# Mutating a nanobody against a bacterial DUF718 domain-containing protein

The target was a bacterial DUF718 domain-containing protein.

Target sequence: MKYSNVVKFKIKESDYDSVVEKLSQPMNFDGLLYSFVIKTGKNTCCSVGIWESESHVINARPEMITFLDSIRDGLEVLSEELGVTDPVSGPIFYEYNA

Starting nanobody, numbered sequentially rather than by an antibody scheme: EVQLVESGGGLVQPGGSLTLSCAASGFISGFDLMAWYRQAPGKKRELVAGIFTEGKTIYMDSVKGRFTISRDNAKNSVYLQMNSLRAEDTAVYYCAAYKDFGLGFGDKYTYWGQGTLVTVSS

Backbone model:
Amino acid sequence: MKYSNVVKFKIKESDYDSVVEKLSQPMNFDGLLYSFVIKTGKNTCCSVGIWESESHVINARPEMITFLDSIRDGLEVLSEELGVTDPVSGPIFYEYNA
Amino acid sequence: EVQLVESGGGLVQPGGSLTLSCAASGFISGFDLMAWYRQAPGKKRELVAGIFTEGKTIYMDSVKGRFTISRDNAKNSVYLQMNSLRAEDTAVYYCAAYKDFGLGFGDKYTYWGQGTLVTVSS
């Protein structure tokens, strides 16, 4: 069953251009079918990935964390509990292609 | 401070067996997902097997039928029984644990062990 990972984050104003540049690079994770990042406010973003399965996301997690580490200093801490990212994920139970 | 400690690696002949163990210690009260990854020289770290609190398991295709993951939730421990070992199974094996699974919980609650080397050779 296809799976989606959705991550909200805030970029520090001083690091905005450099973080956006890194986010605008192709991501070659095994099982990643489609990915995009939206701007949701002045410095707030939401990254969306569509994956072949949950196991593909779990397999890619080390590389995803390495990428996060490369931009971590440019992200705002959202809360003590969350750290720099506010993620949600789940299996895709409905899909429509117009 | 949470620490994951792997054990059970070593040198084994092709067709042999090993059992890897990983125990979590510290103040944390349990993990939603525990998994084994492996990394061969010059390769990406890849998922081998994972097990959720409720017992759901996942395996990479190349190890299905040969490897069995299990966990002891009371001890925050995960085990990997590796049978019918092959040369391509040679790697450093890493234990990972996720406090709030869903793969999307932030970076704060992902924990890694130091790795244990498994060498499969004659």

All structures and binding effects described here were predicted by computer, and none was measured at the bench.

## CDR3 and its CDR2 neighbours

The first variant combined p.Leu103Met and p.Asp107Trp in CDR3. Leu103 had packed against target Tyr3, Val57 and Ile58, and Asp107 had formed a salt bridge with target Arg72. With both in place, predicted binding was weaker than for the template, meaning the best design so far, here the starting nanobody. Met103 only grazed target Asp86 and Pro87, and Trp107 only grazed Asp69 and Arg72. Lost packing and lost charge pairing probably both contributed.

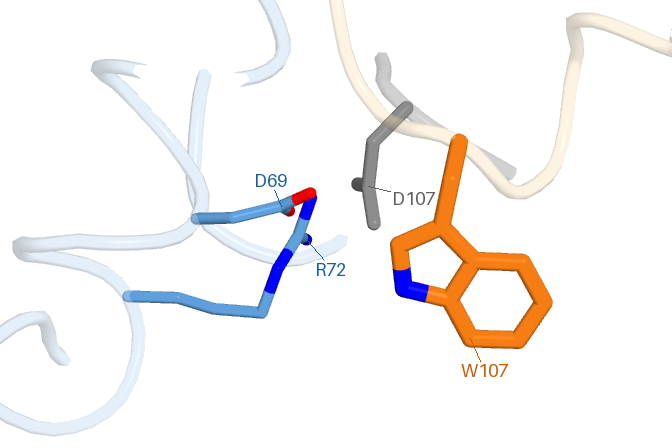
Overlay of p.Asp107Trp on the new pose, with the old side chain gray, the new one orange, and target Asp69 and Arg72 blue. Here and below, any dashes link polar atoms that lie close in one sampled model; only those that persist from model to model count as bonds in the text.

The binder was next changed by p.Ile58Ala, p.Tyr98Asn and p.Phe105Asp. Its Ile58 had rested on target Ser55 and its Tyr98 on Arg61, while Phe105 had brushed target Arg61 and Pro87. What followed was a severe impairment of predicted binding. The variant could not be placed reliably, so there were no contacts to interpret, although removing three large, mostly nonpolar side chains was a plausible cause.

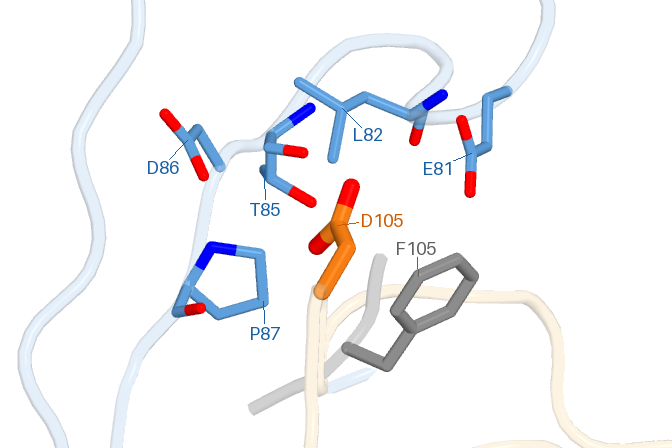
p.Phe105Asp laid onto the template's pose, near target Glu81, Leu82, Thr85, Asp86 and Pro87.

Then came p.Lys56Arg, p.Gly102Asn and p.Phe105Trp. Lys56 had paired with target Glu54, the Gly102 backbone had hydrogen-bonded to target Ser89, and Phe105 had made only glancing contact. These CDR2 and CDR3 mutations strengthened predicted binding, and the variant became the template. Arg56 kept the salt bridge, Asn102 touched lightly, and binder Phe101 gained packing against target Ile58. Trp105 settled among target Val7, Phe9, Ser47, Met64 and Phe67. The larger ring's reach into this mostly hydrophobic patch seemed the likeliest explanation, though it was never tested alone.

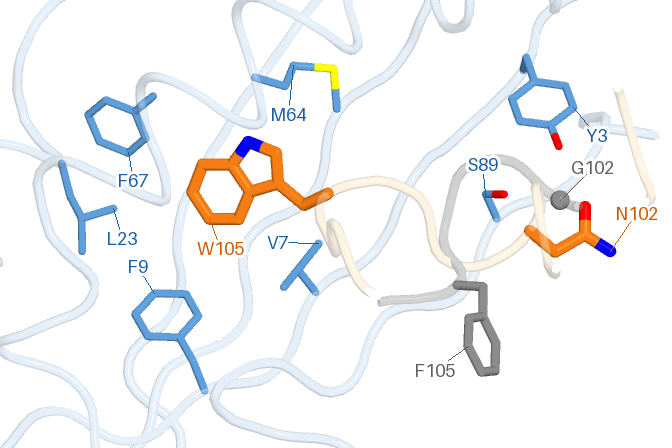
p.Phe105Trp and p.Gly102Asn overlaid on the new pose, with target Val7, Phe9, Met64, Phe67 and Ser89.

The pair p.Phe52Asn and p.Asn102Ile replaced a ring lying against target Glu54 and an amide skimming target Pro87, Val88 and Ser89. Against the template, it was predicted to bind far more weakly. Asn52 made no lasting contact, Ile102 leaned on Pro87, and binder Phe101 and Asp107 lost their packing against target Ile58 and Ile65. A few new contacts elsewhere apparently could not offset these losses.

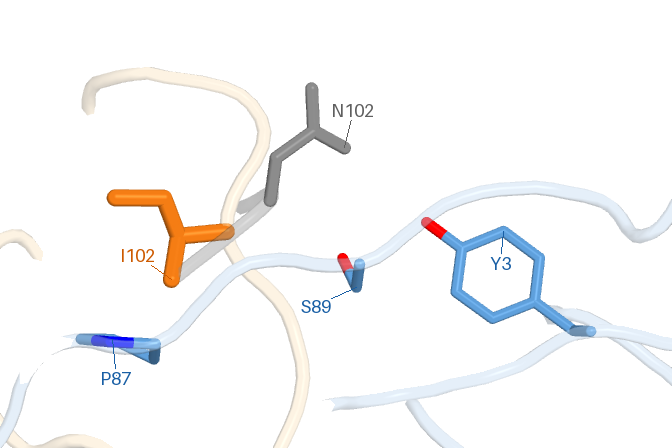
p.Asn102Ile beside target Tyr3, Pro87 and Ser89.

## Around target Glu54 and Ile58

The single mutation p.Phe101Tyr added a hydroxyl to a ring that had lain against target Glu54 and Ile58. Predicted binding by this variant resembled that of the template, which was retained. Tyr101 hydrogen-bonded to Glu54 in place of the earlier packing, seemingly an even trade.

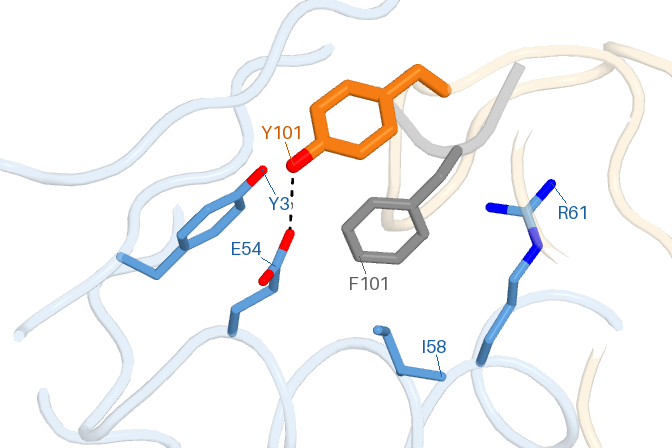
p.Phe101Tyr with target Tyr3, Glu54, Ile58 and Arg61.

Another variant carried p.Tyr98Trp, p.Phe101Arg and p.Tyr109Pro. Tyr98 had lain against target Arg61 and Phe101 against Glu54 and Ile58, whereas Tyr109 had no stable partner. With all three in place, computed binding was much weaker than for the template. No trustworthy pose emerged. Proline may have distorted CDR3, or tryptophan crowded Arg61, but these effects could not be separated.

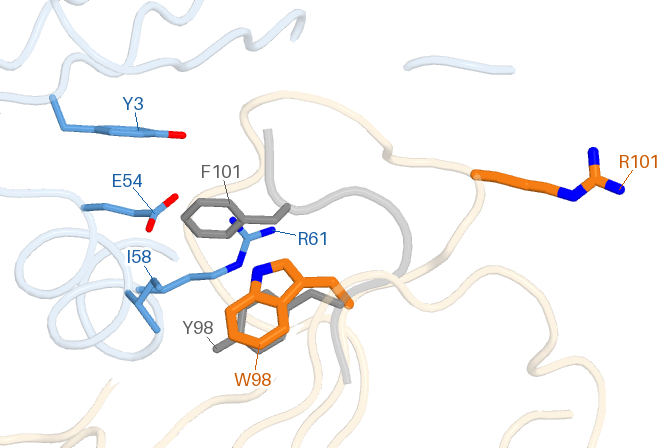
p.Phe101Arg and p.Tyr98Trp laid onto the template's pose, with target Tyr3, Glu54, Ile58 and Arg61.

The binder was then altered by p.Thr53Ser, p.Tyr98Trp and p.Asn102Phe. Thr53 had made no persistent contact, Tyr98 had met target Arg61, and Asn102 had skimmed the target strand from Pro87 to Ser89. The result was impaired binding in the model. Ser53 stayed uninvolved, Trp98 still met Arg61, and Phe102 rested on Pro87 while its backbone bonded to Arg61. Binder Asp107 lost contact with target Ile65, but the contacts offered no clear explanation.

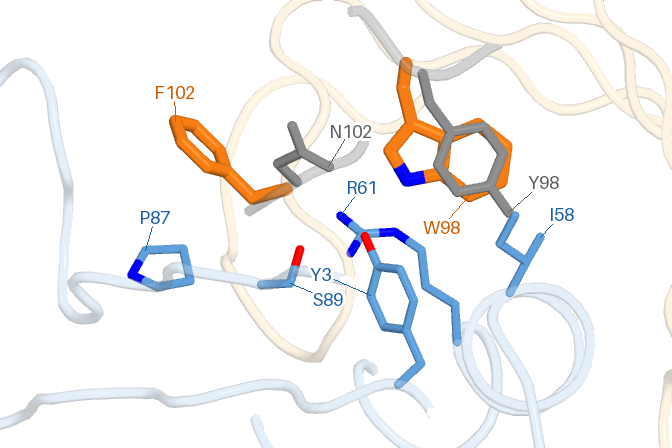
p.Asn102Phe and p.Tyr98Trp among target Ile58, Arg61, Pro87 and Ser89.

Next were p.Phe52Leu, p.Phe101Tyr and p.Trp105Pro. Both phenylalanines had touched target Glu54, Phe101 also reaching Ile58, and Trp105 had occupied the hydrophobic patch. These replacements of aromatic residues weakened predicted binding. Leu52 lost contact and Tyr101 again bonded to Glu54. Pro105 touched target Val7, Met64, Ile65 and Leu68, but not Phe9 or Phe67. Since p.Phe101Tyr alone had been neutral, suspicion fell on the smaller side chains at 52 and 105.

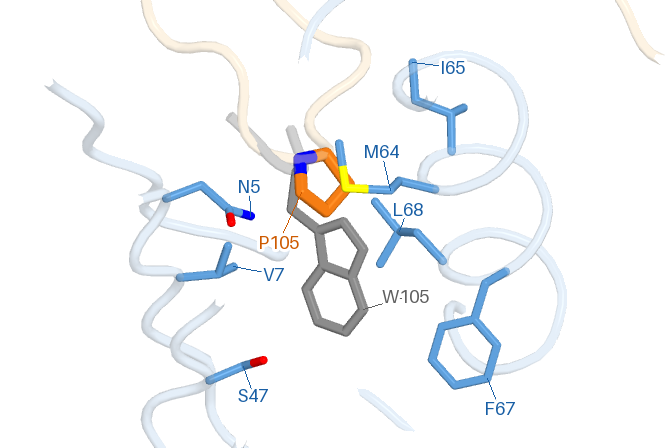
p.Trp105Pro amid target Val7, Met64, Ile65, Phe67 and Leu68.

In CDR1, p.Leu33Tyr replaced a leucine that had packed against target Ile58. Compared with the template, modelled binding was far weaker. The complex had no dependable pose, and the simplest inference was that a long, polar-tipped ring did not fit where leucine had.

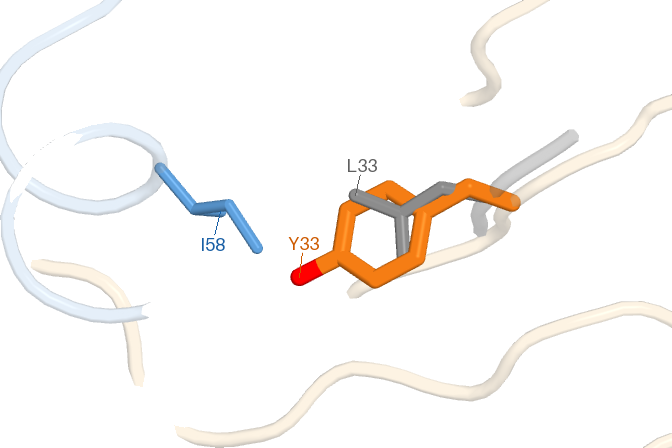
p.Leu33Tyr laid onto the template's pose, next to target Ile58.

## Around target Arg61

One variant combined p.Phe101Asp, p.Leu103Ile and p.Gly104Leu. Phe101 had covered target Glu54 and Ile58, Leu103 had brushed target Arg61, Pro87 and Ser89, and the Gly104 backbone had bonded to Arg61. Its predicted binding trailed that of the template. Ile103 and Leu104 both made backbone bonds to Arg61, and Leu104 reached target Asn5 and Ser89, but Asp101 found no partner. An acid near Glu54 may have been repelled, or the loop may have needed glycine's flexibility.

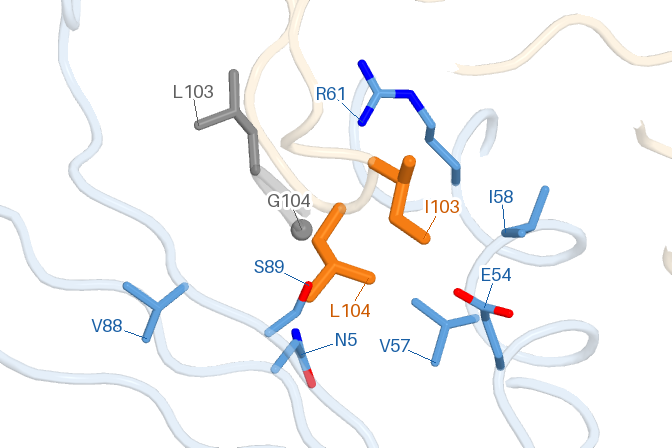
p.Gly104Leu and p.Leu103Ile with target Asn5, Val57, Ile58, Arg61 and Ser89.

The set p.Arg56Tyr, p.Tyr98Phe and p.Gly104Ala altered the salt-bridge partner of target Glu54 and two residues touching target Arg61. With these in place, binding was predicted to be much weaker than for the template. Phe98 preserved the packing, but Tyr56 hardly reached Glu54 and Ala104 hardly reached Arg61. Losing a salt bridge and a backbone hydrogen bond together probably accounted for much of the drop.

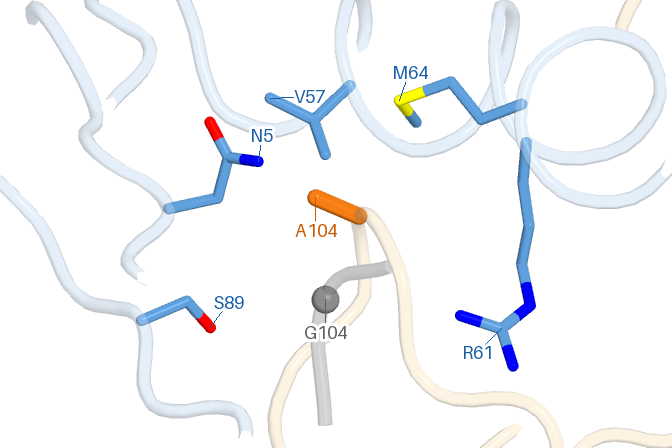
p.Gly104Ala near target Asn5, Val57, Arg61, Met64 and Ser89.

The binder was changed by p.Tyr98Asp alone, putting an acid where the ring had lain against target Arg61. What followed was an impairment of computed binding. Asp98 did form a salt bridge with Arg61, so at this position ring packing appeared to be worth more than charge pairing, perhaps because a carboxylate is costly to strip of water.

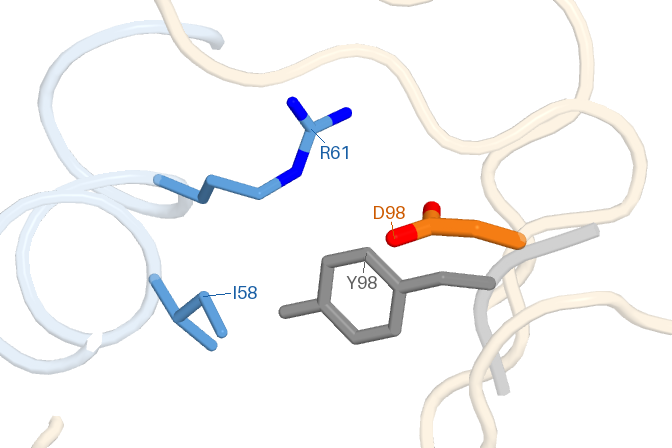
p.Tyr98Asp beside target Ile58 and Arg61.

Then p.Phe101Arg was joined with p.Thr110Asp. Phe101 had packed against target Glu54 and Ile58, and Thr110 had hydrogen-bonded to target Arg61. These charged CDR3 substitutions strengthened predicted binding, and both entered the template. Arg101 only brushed target Ser89, while Asp110 formed a salt bridge with Arg61. Pairing that arginine's charge without giving up binder Tyr98 was a likely benefit, though neither mutation was tested alone.

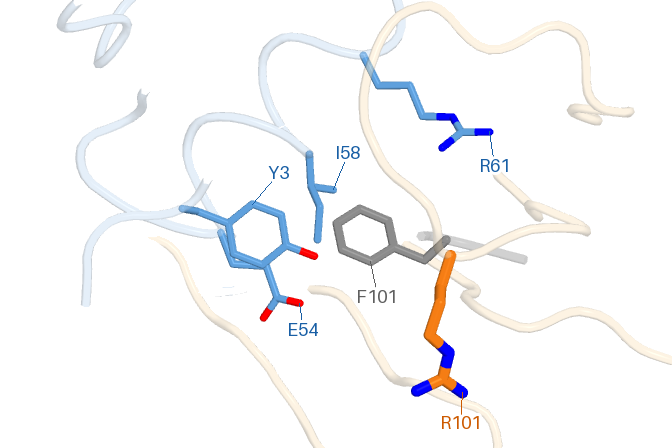
p.Phe101Arg with target Tyr3, Glu54, Ile58 and Arg61.

The mutations p.Tyr98Gln and p.Asp110Trp replaced both the ring and the acid that now engaged target Arg61. Against the new template, predicted binding was far weaker. Gln98 hydrogen-bonded to Arg61 and Trp110 packed against it. The arginine thus still had a polar partner and an aromatic one, suggesting that their placement, or the missing charge, mattered.

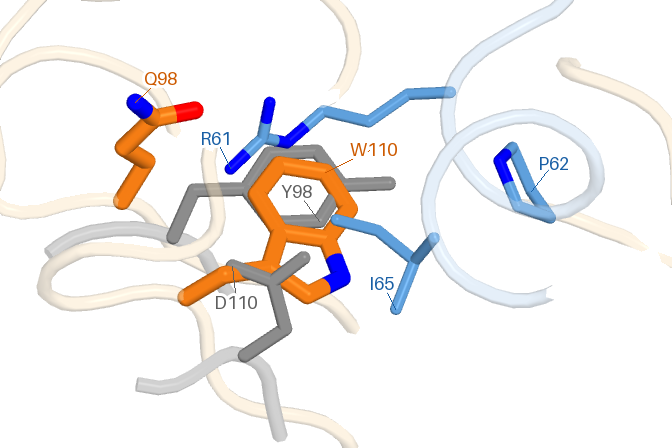
p.Asp110Trp and p.Tyr98Gln near target Arg61, Pro62 and Ile65.

A further variant carried p.Arg56Gln, p.Gly106Thr and p.Asp110Glu. Arg56 and Asp110 had paired with target Glu54 and Arg61, while Gly106 had lightly touched target Ile65, Leu68, Thr85 and Pro87. Its modelled binding fell short of the template's. Glu110 kept its salt bridge and Thr106 engaged Arg61 and Pro87, but Gln56 lost Glu54. Binder Trp105 also exchanged target Phe9 and Leu68 for Met27. Either the broken charge pair or this repacking could have been responsible.

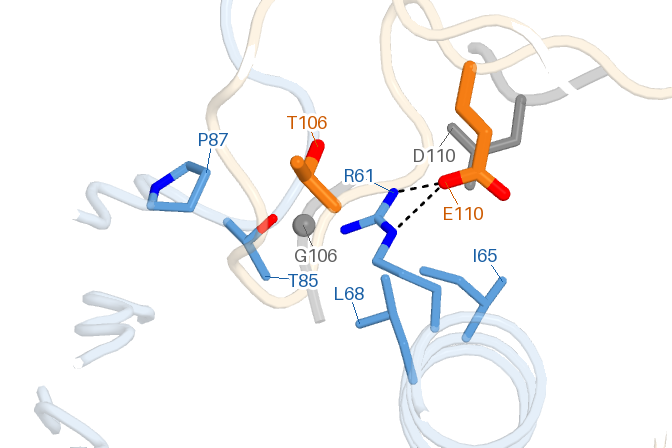
p.Gly106Thr and p.Asp110Glu among target Arg61, Ile65, Leu68, Thr85 and Pro87.

## The tip and flanks of CDR3

The next pair was p.Tyr98Glu and p.Asp107Leu. Tyr98 had lain on target Arg61, while Asp107 had paired with target Arg72 and hydrogen-bonded to Val84 and Thr85. With both mutations in place, expected binding was much weaker than for the template. Glu98 bridged to Arg61 and Leu107 met target Ile65 and Leu68, but the nanobody shifted, and its Leu33 and Tyr37 came off target Ile58. The original residues had probably helped hold the binder in register.

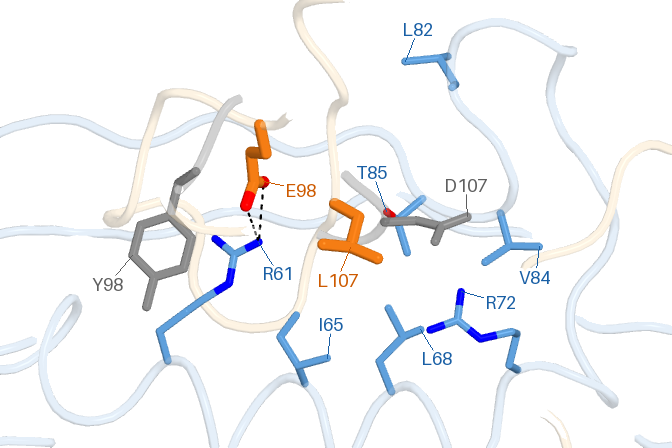
p.Asp107Leu and p.Tyr98Glu with target Arg61, Ile65, Leu68, Arg72, Val84 and Thr85.

The binder was also modified by p.Tyr98Asp, p.Asn102Thr and p.Trp105Leu. Tyr98 had touched target Arg61, Asn102 had by now engaged target Pro87, Val88 and Ser89, and Trp105 had reached target Val7, Phe9, Leu23, Met64 and their neighbours. A large predicted impairment followed. Asp98 again paired with Arg61, Thr102 kept only Pro87, and Leu105 packed against just Val7, Met64 and Leu68 of the target. Poorer filling of the patch and the lost Ser89 bond likely added to the cost already seen for Asp98.

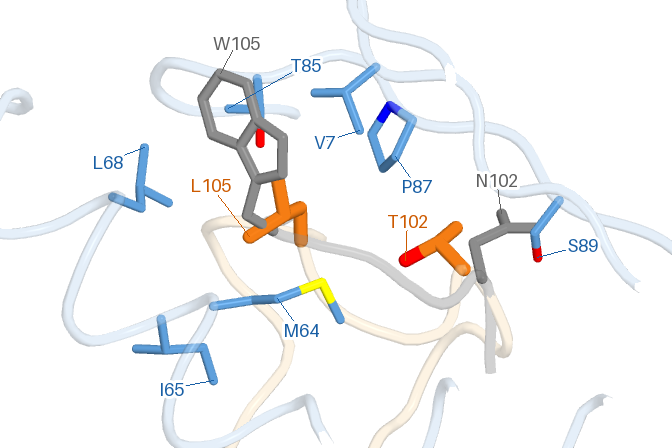
p.Trp105Leu and p.Asn102Thr amid target Val7, Met64, Leu68, Pro87 and Ser89.

The mutation p.Tyr109Lys replaced a residue with no sustained target contact. This aromatic-to-basic change strengthened predicted binding and was kept. Lys109 had no stable partner either. Elsewhere, binder Ile58 gained target Ser55, while Trp105 gained target Met27 and a bond to the Met64 backbone, losing packing against Phe9 and Thr85. The contacts did not directly explain the gain, which may have come from loop shape or overall charge.

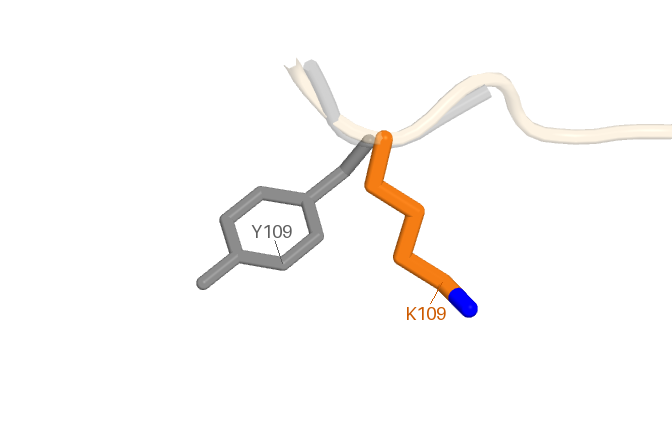
p.Tyr109Lys, with no target residue near enough to be drawn.

## What the target wants from a binder

The best design carried p.Lys56Arg, p.Phe101Arg, p.Gly102Asn, p.Phe105Trp, p.Tyr109Lys and p.Thr110Asp. It was predicted to bind far better than the starting nanobody, with a confidently modelled interface.

Final sequence: EVQLVESGGGLVQPGGSLTLSCAASGFISGFDLMAWYRQAPGKKRELVAGIFTEGRTIYMDSVKGRFTISRDNAKNSVYLQMNSLRAEDTAVYYCAAYKDRNLGWGDKKDYWGQGTLVTVSS

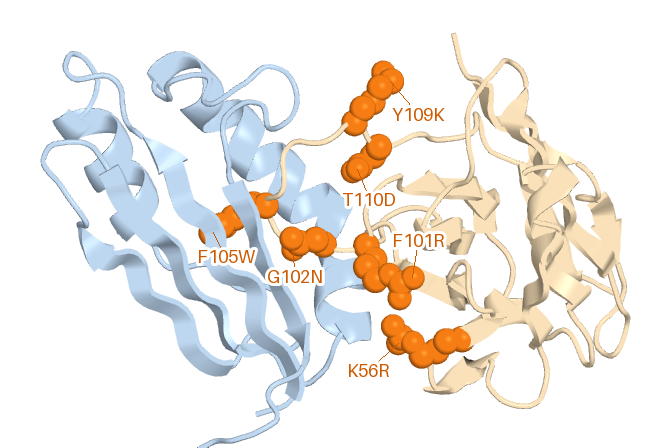
The whole final complex, with the target pale blue, the binder pale orange and side chains that differ from the start as orange spheres.

The predictions favored a hydrophobic anchor supported by charge pairs. The anchor was tryptophan at binder position 105, set against target Val7, Met27, Phe29, Met64 and Phe67. Around it, they favored a basic residue at 56 for target Glu54, aspartate at 107 for Arg72, and an acid at 110 for Arg61. Target Arg61 was also held by binder Tyr98 and the CDR3 backbone, including Gly104 and Gly106, while Asn102 bonded to target Ser89. Binder Leu33 and Leu103 covered target Ile58, and Phe52 lay against target Glu54. Framework residues Tyr37, Lys44, Leu47 and Trp112 completed the interface but were never varied.

Single mutations argued against tyrosine at 33 and aspartate at 98, and every variant lacking Tyr98 was predicted to bind less well. With less certainty, because the mutations came in groups, the predictions disfavored shrinking residue 52 or 105, removing the charge at 56, 107 or 110, and adding side chains at 104 or 106.